Changes to a minibinder against a Microcystis PEP-CTERM protein

The target was a PEP-CTERM sorting domain-containing protein from Microcystis.

Target sequence: MITNISRQLTTGALAIAGTVAALSFAGAAQAATILSGTLALTGTAQIDSWGTPNPMLKPLNVTAINGATGQFTGVTTSNVTTPASFALIGTGSGMMSMFTAPSSLANFIQITVNQAYPIGPGPGIVIGNITSTMAYGTFMTGIGGSTTTYMVTGDMTFDEPNGYPDLFGTFSIGFTRSVTGGQVSQSYNLSLQKSGLTVNVPEPSAILGIFAVAGVGFFLRRKS

Starting binder sequence: SLREEMKAFVREFYLKNKDLFSRRLKTPEGRAFAEQILAQPFQNLGFTDPEEIDALVQEVIAL

Predicted complex (target, then binder):
């Protein structure tokens, strides 16, 4: 995970500037995060072999974007590929069961981004890859129905378009099969959280000229 | 009791996946996400009081 680092120059640092090297002043104190974002979406699902040790969880059509921030602002359902499926292994009995999901899934989802946030590359495709998983299931039976839920969550890497480095994040995907009055409904909800990239904002060129003529040049060239 | 059985299950899930949870708990955003994951089994199995669910989740994370 990439951590944002920011520092501020203090008034004291400027007071020292009567003599000073270009100390980590304005440039080092200013950082911005680009490309970060969250995405939440819902779709229909096919859940095979529910209630057994080996369910297959198949996302189908993305039917709604429930939230989108940062890099994902403005993403619509047509901008997102159907996520990849999960074959689980575990116990399929009782109200609660642990499962093992595939430990990685390359190309799990592709997201066409329409707008850079806040200042970043233009349109492109972000590819989400799952790099770790954990999973469980719950089963609830009541009068006239039942609900089976499978949760898979873990870590991700994201291939960024436009020459940016890979970034990191997390996902959670919940699959629900509900039976009410003989009617079956199967859906999923996916949530992604992606870290950003810390970049320095441009420094005013005035820093180069300013330590007054009194020796600022030798600070800029303090080695021989 | 069902409450204690569910707490024990969620605790076992947490411990089995401790590396992933430890990474998430290092930031406020990751912690919120992790707490939501740990809360969901309680919600799915009929708990409705958010304060009770949060207390259960904090018990799971503690120790």
């Amino acid at each position: 995970m990439i951590t944002n680092i920011s520092r501020q120059l203090t008034t004291g640092a400027l007071a020292i500037a009567g003599t000073v090297a270009a100390l980590s002043f304005a440039g080092a104190a200013q950082a911005a995060t680009i490309l970060s974002g969250t995405l939440a979406l819902t779709g229909t699902a096919q859940i095979d072999s529910w209630g057994t040790p080996n369910p297959m969880l198949k996302p189908l059509n993305v039917t709604a974007i429930n939230g989108a921030t940062g890099q994902f602002t403005g993403v619509t359902t047509s901008n997102v590929t159907t996520p990849a499926s999960f074959a689980l292994i575990g116990t399929g009995s009782g109200m609660m069961s642990m499962f093992t999901a595939p430990s990685s899934l390359a190309n799990f989802i592709q997201i066409t981004v329409n707008q850079a946030y806040p200042i970043g590359p233009g349109p492109g495709i972000v590819i989400g890859n799952i790099t770790s998983t954990m999973a469980y299931g719950t089963f609830m039976t009541g009068i006239g129905g039942s609900t089976t839920t499978y949760m898979v969550t873990g870590d991700m890497t994201f291939d960024e378009p436009n020459g940016y480095p890979d970034l990191f994040g997390t996902f959670s995907i919940g699959f629900t099969r509900s039976v009410t009055g003989g009617q079956v409904s199967q859906s999923y909800n996916l949530s992604l959280q992606k870290s950003g990239l810390t970049v320095n904002v441009p420094e005013p060129s005035a820093i180069l000229g300013i330590f007054a003529v009194a020796g600022v040049g030798f600070f800029l060239r303090r080695k021989s | 009791s069902l409450r204690e059985e569910m707490k024990a299950f969620v605790r076992e899930f947490y411990l089995k996946n401790k590396d992933l949870f430890s990474r998430r708990l290092k930031t406020p955003e990751g912690r919120a996400f992790a707490e939501q994951i740990l809360a969901q089994p309680f919600q799915n199995l009929g708990f409705t009081d958010p304060e009770e669910i949060d207390a259960l989740v904090q018990e799971v994370i503690a120790l």

All structures and effects on binding described here were computed predictions, not laboratory measurements.

(1) With glutamate in place of the binder's Arg24 and methionine in place of Gln40, predicted affinity fell far below that of the starting design, the initial reference. Arg24, in the first helix, had hydrogen-bonded to target Thr153 and the backbone of Gly154, whereas Gln40, in the second, had only grazed target Tyr136 and Met151. The variant could not be placed reliably on the target. A negative charge near target Asp155 may have been unfavorable, but the changes were not tested separately.

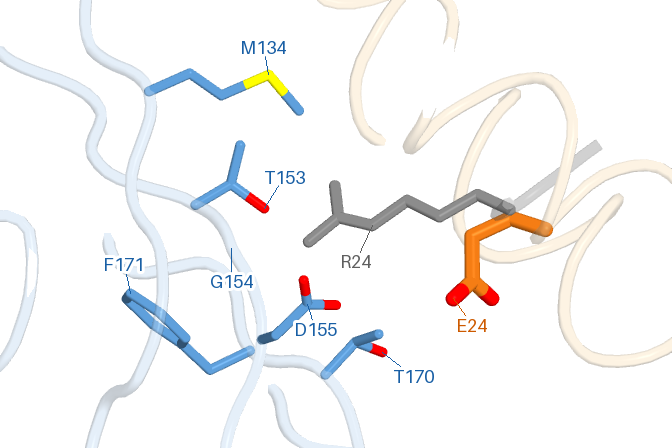
Glutamate (orange) in place of Arg24 (gray), with target residues including Thr153, Gly154 and Asp155 in blue. The close-ups each come from a single predicted structure, whose polar contacts are dashed; the description keeps to bonds found in a majority of the models.

(2) Phenylalanine in place of Arg24 and methionine in place of Asn44 gave a much lower predicted affinity. No dependable binding arrangement emerged. Neither hydrophobic side chain could reproduce the earlier hydrogen bonds, from Arg24 to target Thr153 and Gly154 and from Asn44 to target Thr138, which may explain the loss.

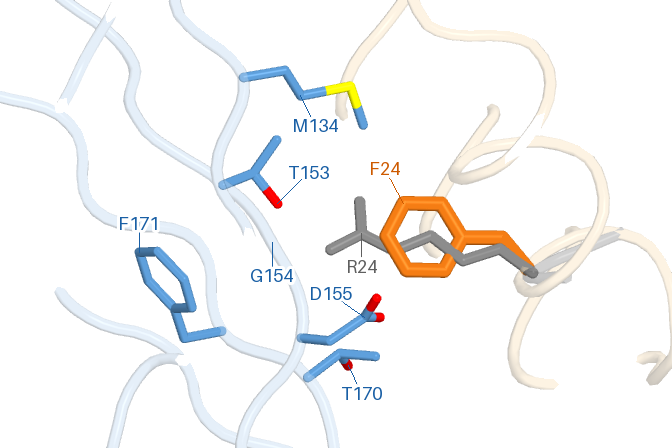
Phenylalanine in place of Arg24, superimposed on the reference pose near target Thr153, Gly154 and Asp155.

(3) Aspartate in place of Glu12 and alanine in place of Leu20 left predicted affinity about the same, and neither was kept. Asp12 still lay against target Met98, while Ala20 retained little of leucine's contact with target Met134. Both first-helix positions appeared to tolerate shorter side chains.

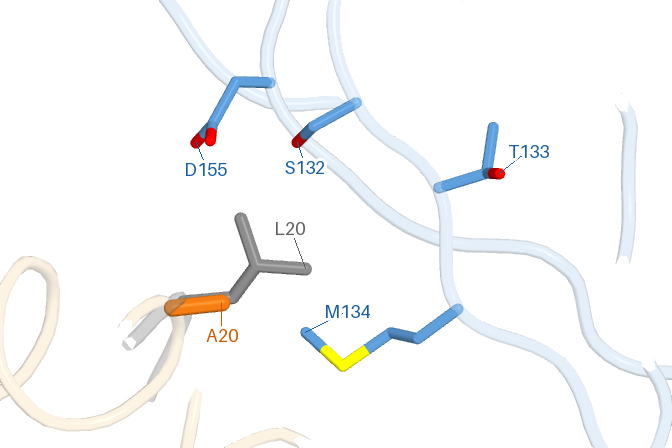
Alanine in place of Leu20, beside target Ser132 and Met134.

(4) With lysine in place of Phe13 and proline in place of Arg24, predicted affinity fell sharply. The modelled complex was too uncertain to assign contacts. Phe13 had rested on target Met134, Ala135 and Tyr136, a largely hydrophobic patch ill suited to a charge, while proline removed the hydrogen bonds of Arg24 and could have distorted the helix. Either change might have sufficed.

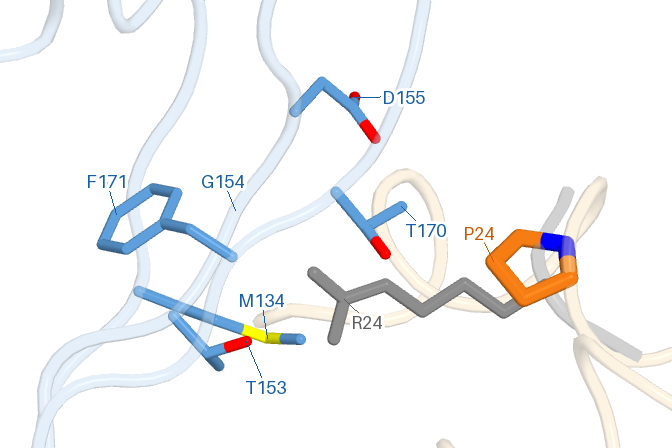
Proline in place of Arg24, overlaid on the reference pose near target Thr153, Gly154 and Thr170.

(5) Tyrosine in place of Arg24 was tested alone, and predicted affinity rose. Tyr24 gave up arginine's contacts with target Thr153, Gly154 and Thr170, and instead lay against target Asp155 and hydrogen-bonded to it. Elsewhere, binder Phe13 gained contact with target Met98, and binder Phe33 lost contact with target Ser172. The rigid ring plausibly held its hydroxyl where the carboxylate could accept a hydrogen bond. This variant became the reference.

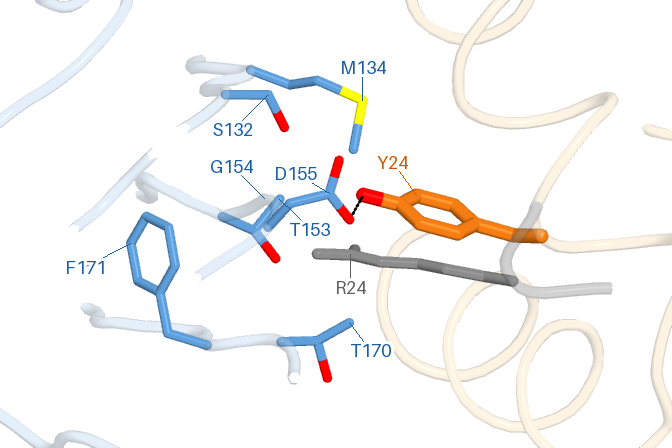
Tyrosine in place of Arg24, with target Thr153, Asp155 and Thr170.

(6) Alanine in place of Leu2 made no appreciable difference to predicted affinity, and the reference was retained. Leu2, at the start of the first helix, had touched target Met95, whereas alanine made no consistent contact. That hydrophobic contact therefore seemed to contribute little.

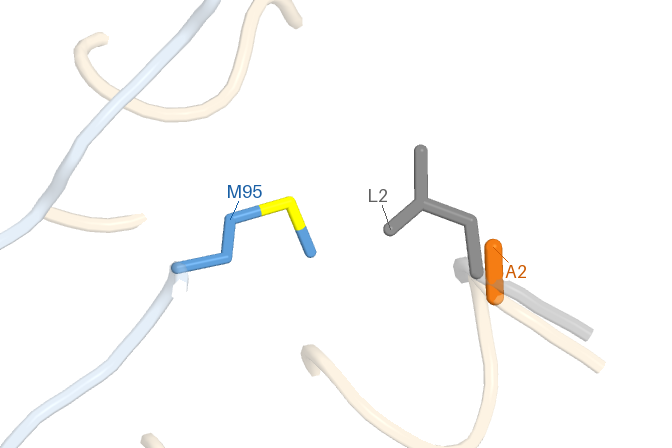
Alanine in place of Leu2, near target Met95.

(7) For proline in place of Lys16, predicted affinity was far lower. Lys16 had hydrogen-bonded to the backbone of target Phe99, and the variant had no well-defined position on the target. Because proline lacks the amide hydrogen needed within a helix, the likely cause was disruption of the first helix, which carried much of the interface.

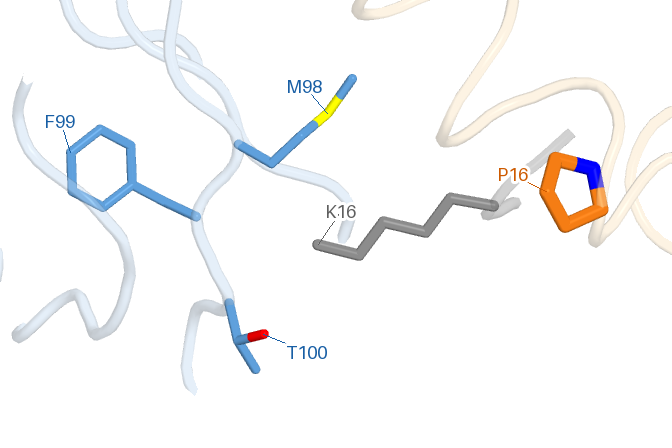
Proline in place of Lys16, superimposed on the reference pose beside target Met98, Phe99 and Thr100.

(8) Serine in place of Leu20 and lysine in place of Arg23 left predicted affinity essentially unchanged and were not adopted. Leu20 had contacted target Ser132 and Met134, whereas serine only brushed the latter. Lys23 preserved the salt bridge to target Asp155, suggesting that either positive side chain could serve.

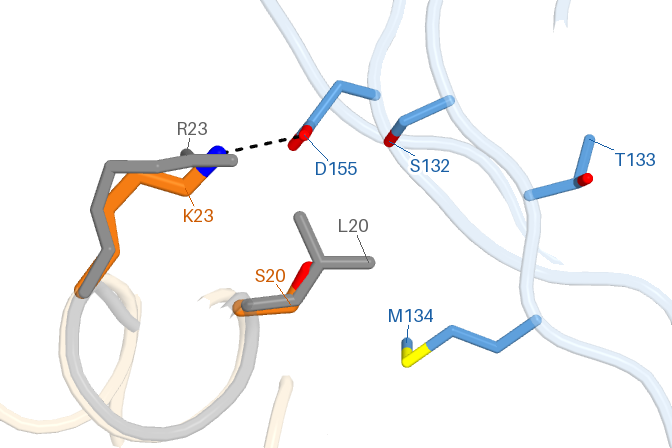
Serine in place of Leu20 and lysine in place of Arg23, with target Ser132, Met134 and Asp155.

(9) With lysine in place of Met6 and methionine in place of Pro41, predicted affinity was higher. The contacts did not explain this: position 6 still met target Met96, position 41 still met target Tyr136, and binder Phe13 lost its contact with target Met98. Removing a proline may have steadied the second helix, but neither change was isolated. Both joined Tyr24 in the new reference.

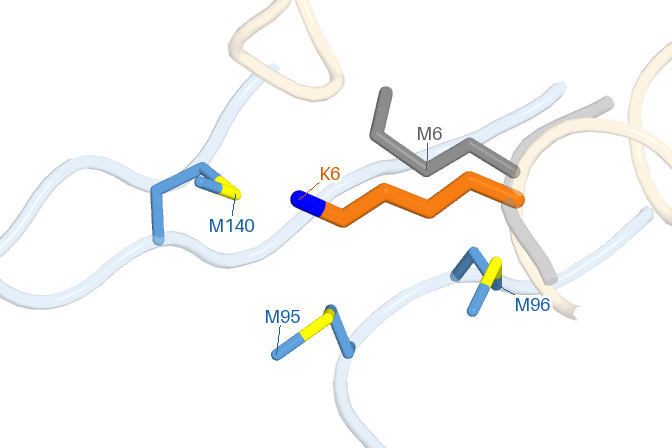
Lysine in place of Met6, near target Met95, Met96 and Met140.

(10) Methionine in place of Leu45 gave a similar predicted affinity, and leucine was retained. This second-helix position kept its contact with target Met96 but lost that with target Thr138. A flexible hydrophobic side chain was apparently an adequate substitute for a branched one.

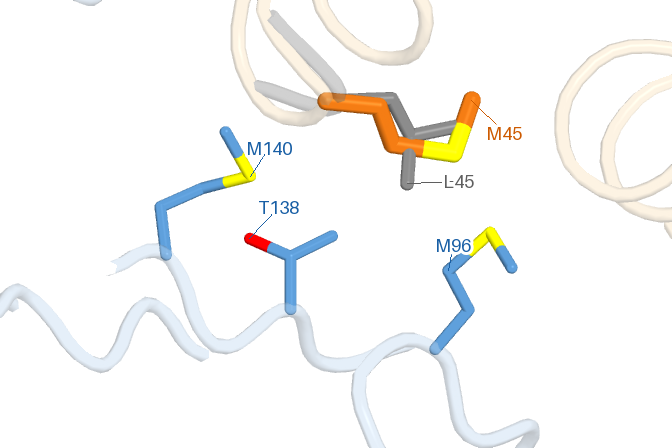
Methionine in place of Leu45, with the earlier binder overlaid on the new pose near target Met96, Thr138 and Met140.

(11) With aspartate in place of both Leu2 and Glu12, predicted affinity held steady and the reference stood. Their respective contacts with target Met95 and Met98 became marginal. Short, charged side chains offer little surface to methionine, so the result implied that neither contact mattered greatly.

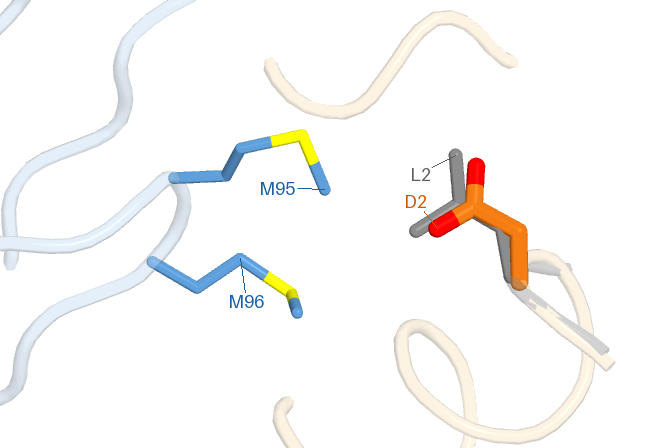
Aspartate in place of Leu2, beside target Met95 and Met96.

(12) Isoleucine in place of Lys16 scarcely altered predicted affinity and was not carried forward. The hydrogen bond to the backbone of target Phe99 disappeared, leaving Ile16 without a stable partner, while binder Phe13 regained contact with target Met98. The bond thus seemed dispensable, supporting helix disruption as the explanation for the proline result here.

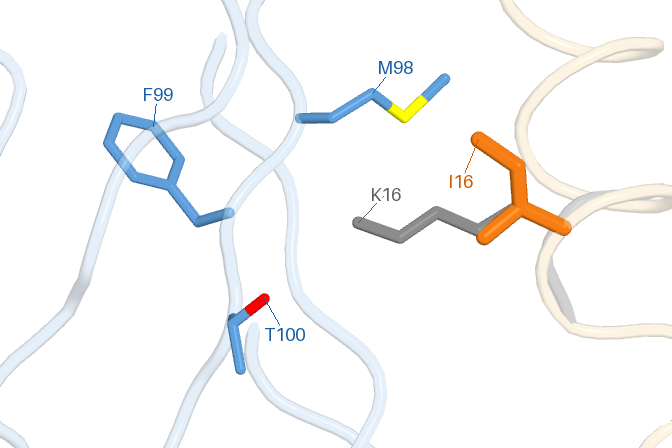
Isoleucine in place of Lys16, with target Met98, Phe99 and Thr100.

(13) For asparagine in place of Leu2, predicted affinity was level with the reference, which was kept. The polar side chain only skimmed target Met95, where leucine had made closer contact. As with alanine and aspartate, a large hydrophobic group appeared unnecessary.

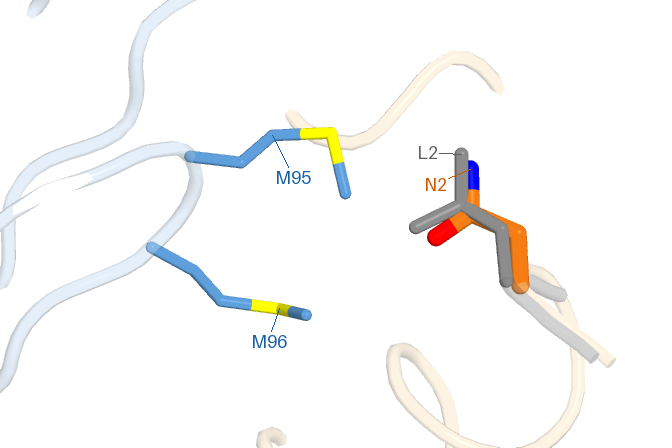
Asparagine in place of Leu2, near target Met95 and Met96.

(14) With leucine in place of both Phe9 and Asn44, predicted affinity fell. Phe9 had spanned target Met96, Ser97, Met98 and Tyr136, whereas Leu9 reached only Met95 and Met96. Leu44 exchanged a hydrogen bond to target Tyr136 for packing against that residue, Thr138, Thr149 and Met151. Other contacts shifted too: binder Lys6 lost target Met96, for example, while binder Met41 gained it. Loss of the aromatic ring, the hydrogen bond or both may have outweighed the new packing.

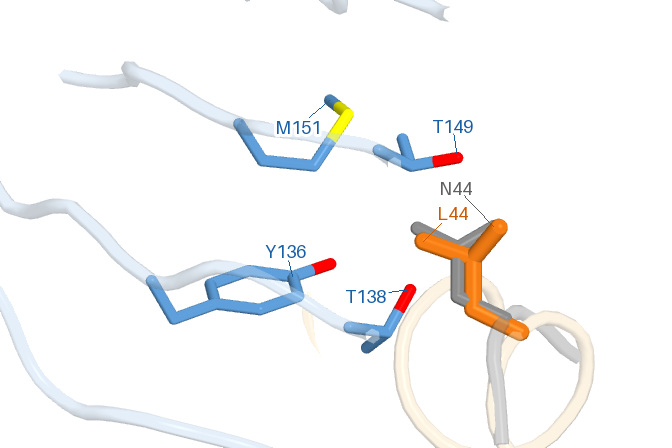
Leucine in place of Asn44, with target Tyr136, Thr138, Thr149 and Met151.

(15) Leucine in place of Glu5 produced no clear shift in predicted affinity and was not kept. Both side chains only grazed target Met96, so this first-helix position was probably too peripheral for added hydrophobicity to help.

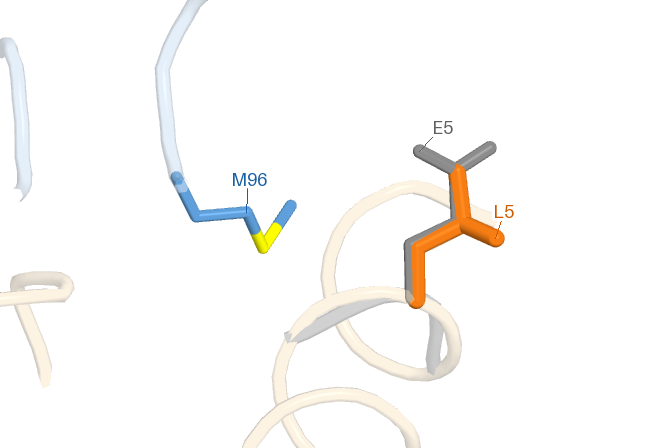
Leucine in place of Glu5, near target Met96.

(16) With isoleucine in place of Tyr24 and leucine in place of Ile37, predicted affinity fell steeply. Position 24 lost its hydrogen bond and packing with target Asp155 and touched target Thr170 instead, while position 37 stayed against target Thr153. Binder Lys16 also lost its hydrogen bond, although binder Phe33 and Asn44 gained contacts with target Ser172 and Thr149, respectively. The contacts pointed toward position 24, but a contribution from Leu37 could not be excluded.

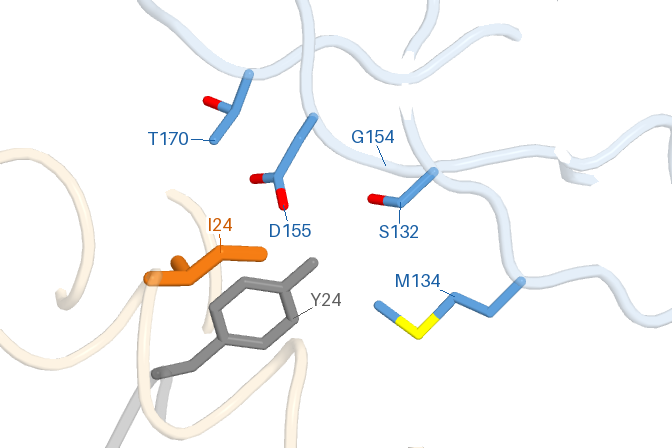
Isoleucine in place of Tyr24, with target Gly154, Asp155 and Thr170.

The best design was variant 9, with lysine in place of Met6, tyrosine in place of Arg24 and methionine in place of Pro41. Its predicted affinity was far higher than that of the starting design, and its interface was modelled with confidence.

Final binder sequence: SLREEKKAFVREFYLKNKDLFSRYLKTPEGRAFAEQILAQMFQNLGFTDPEEIDALVQEVIAL

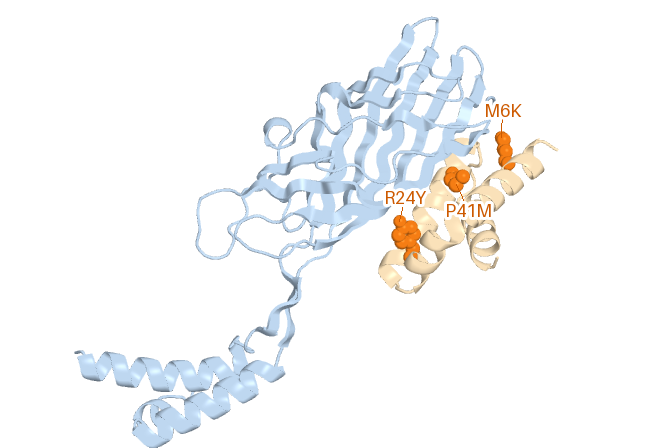
The final complex, with the target in pale blue, the binder in pale orange and the changed side chains Lys6, Tyr24 and Met41 as orange spheres.

Overall, the predictions favored two helices presenting hydrophobic side chains to the target's methionine-rich strands. Binder Phe9, Phe13 and Phe21 covered the patch formed by target Met96, Met98, Met134 and Tyr136, and binder Phe33, Ile37, Met41 and Leu45 extended the packing. Polar contacts came from binder Asn44 to target Tyr136, and from a positive residue at 23 and tyrosine at 24 to target Asp155. Tyr24 was the only change that raised predicted affinity when tested alone, suggesting a preference for a long hydrogen-bond donor there. Lys6 and Met41 were favored as a pair.

Binder positions 2, 5, 12 and 20 tolerated the replacements tried. The predictions disfavored proline at 16 and, on the evidence of paired changes only, acidic or nonpolar residues at 24, lysine at 13, and leucine at both 9 and 44.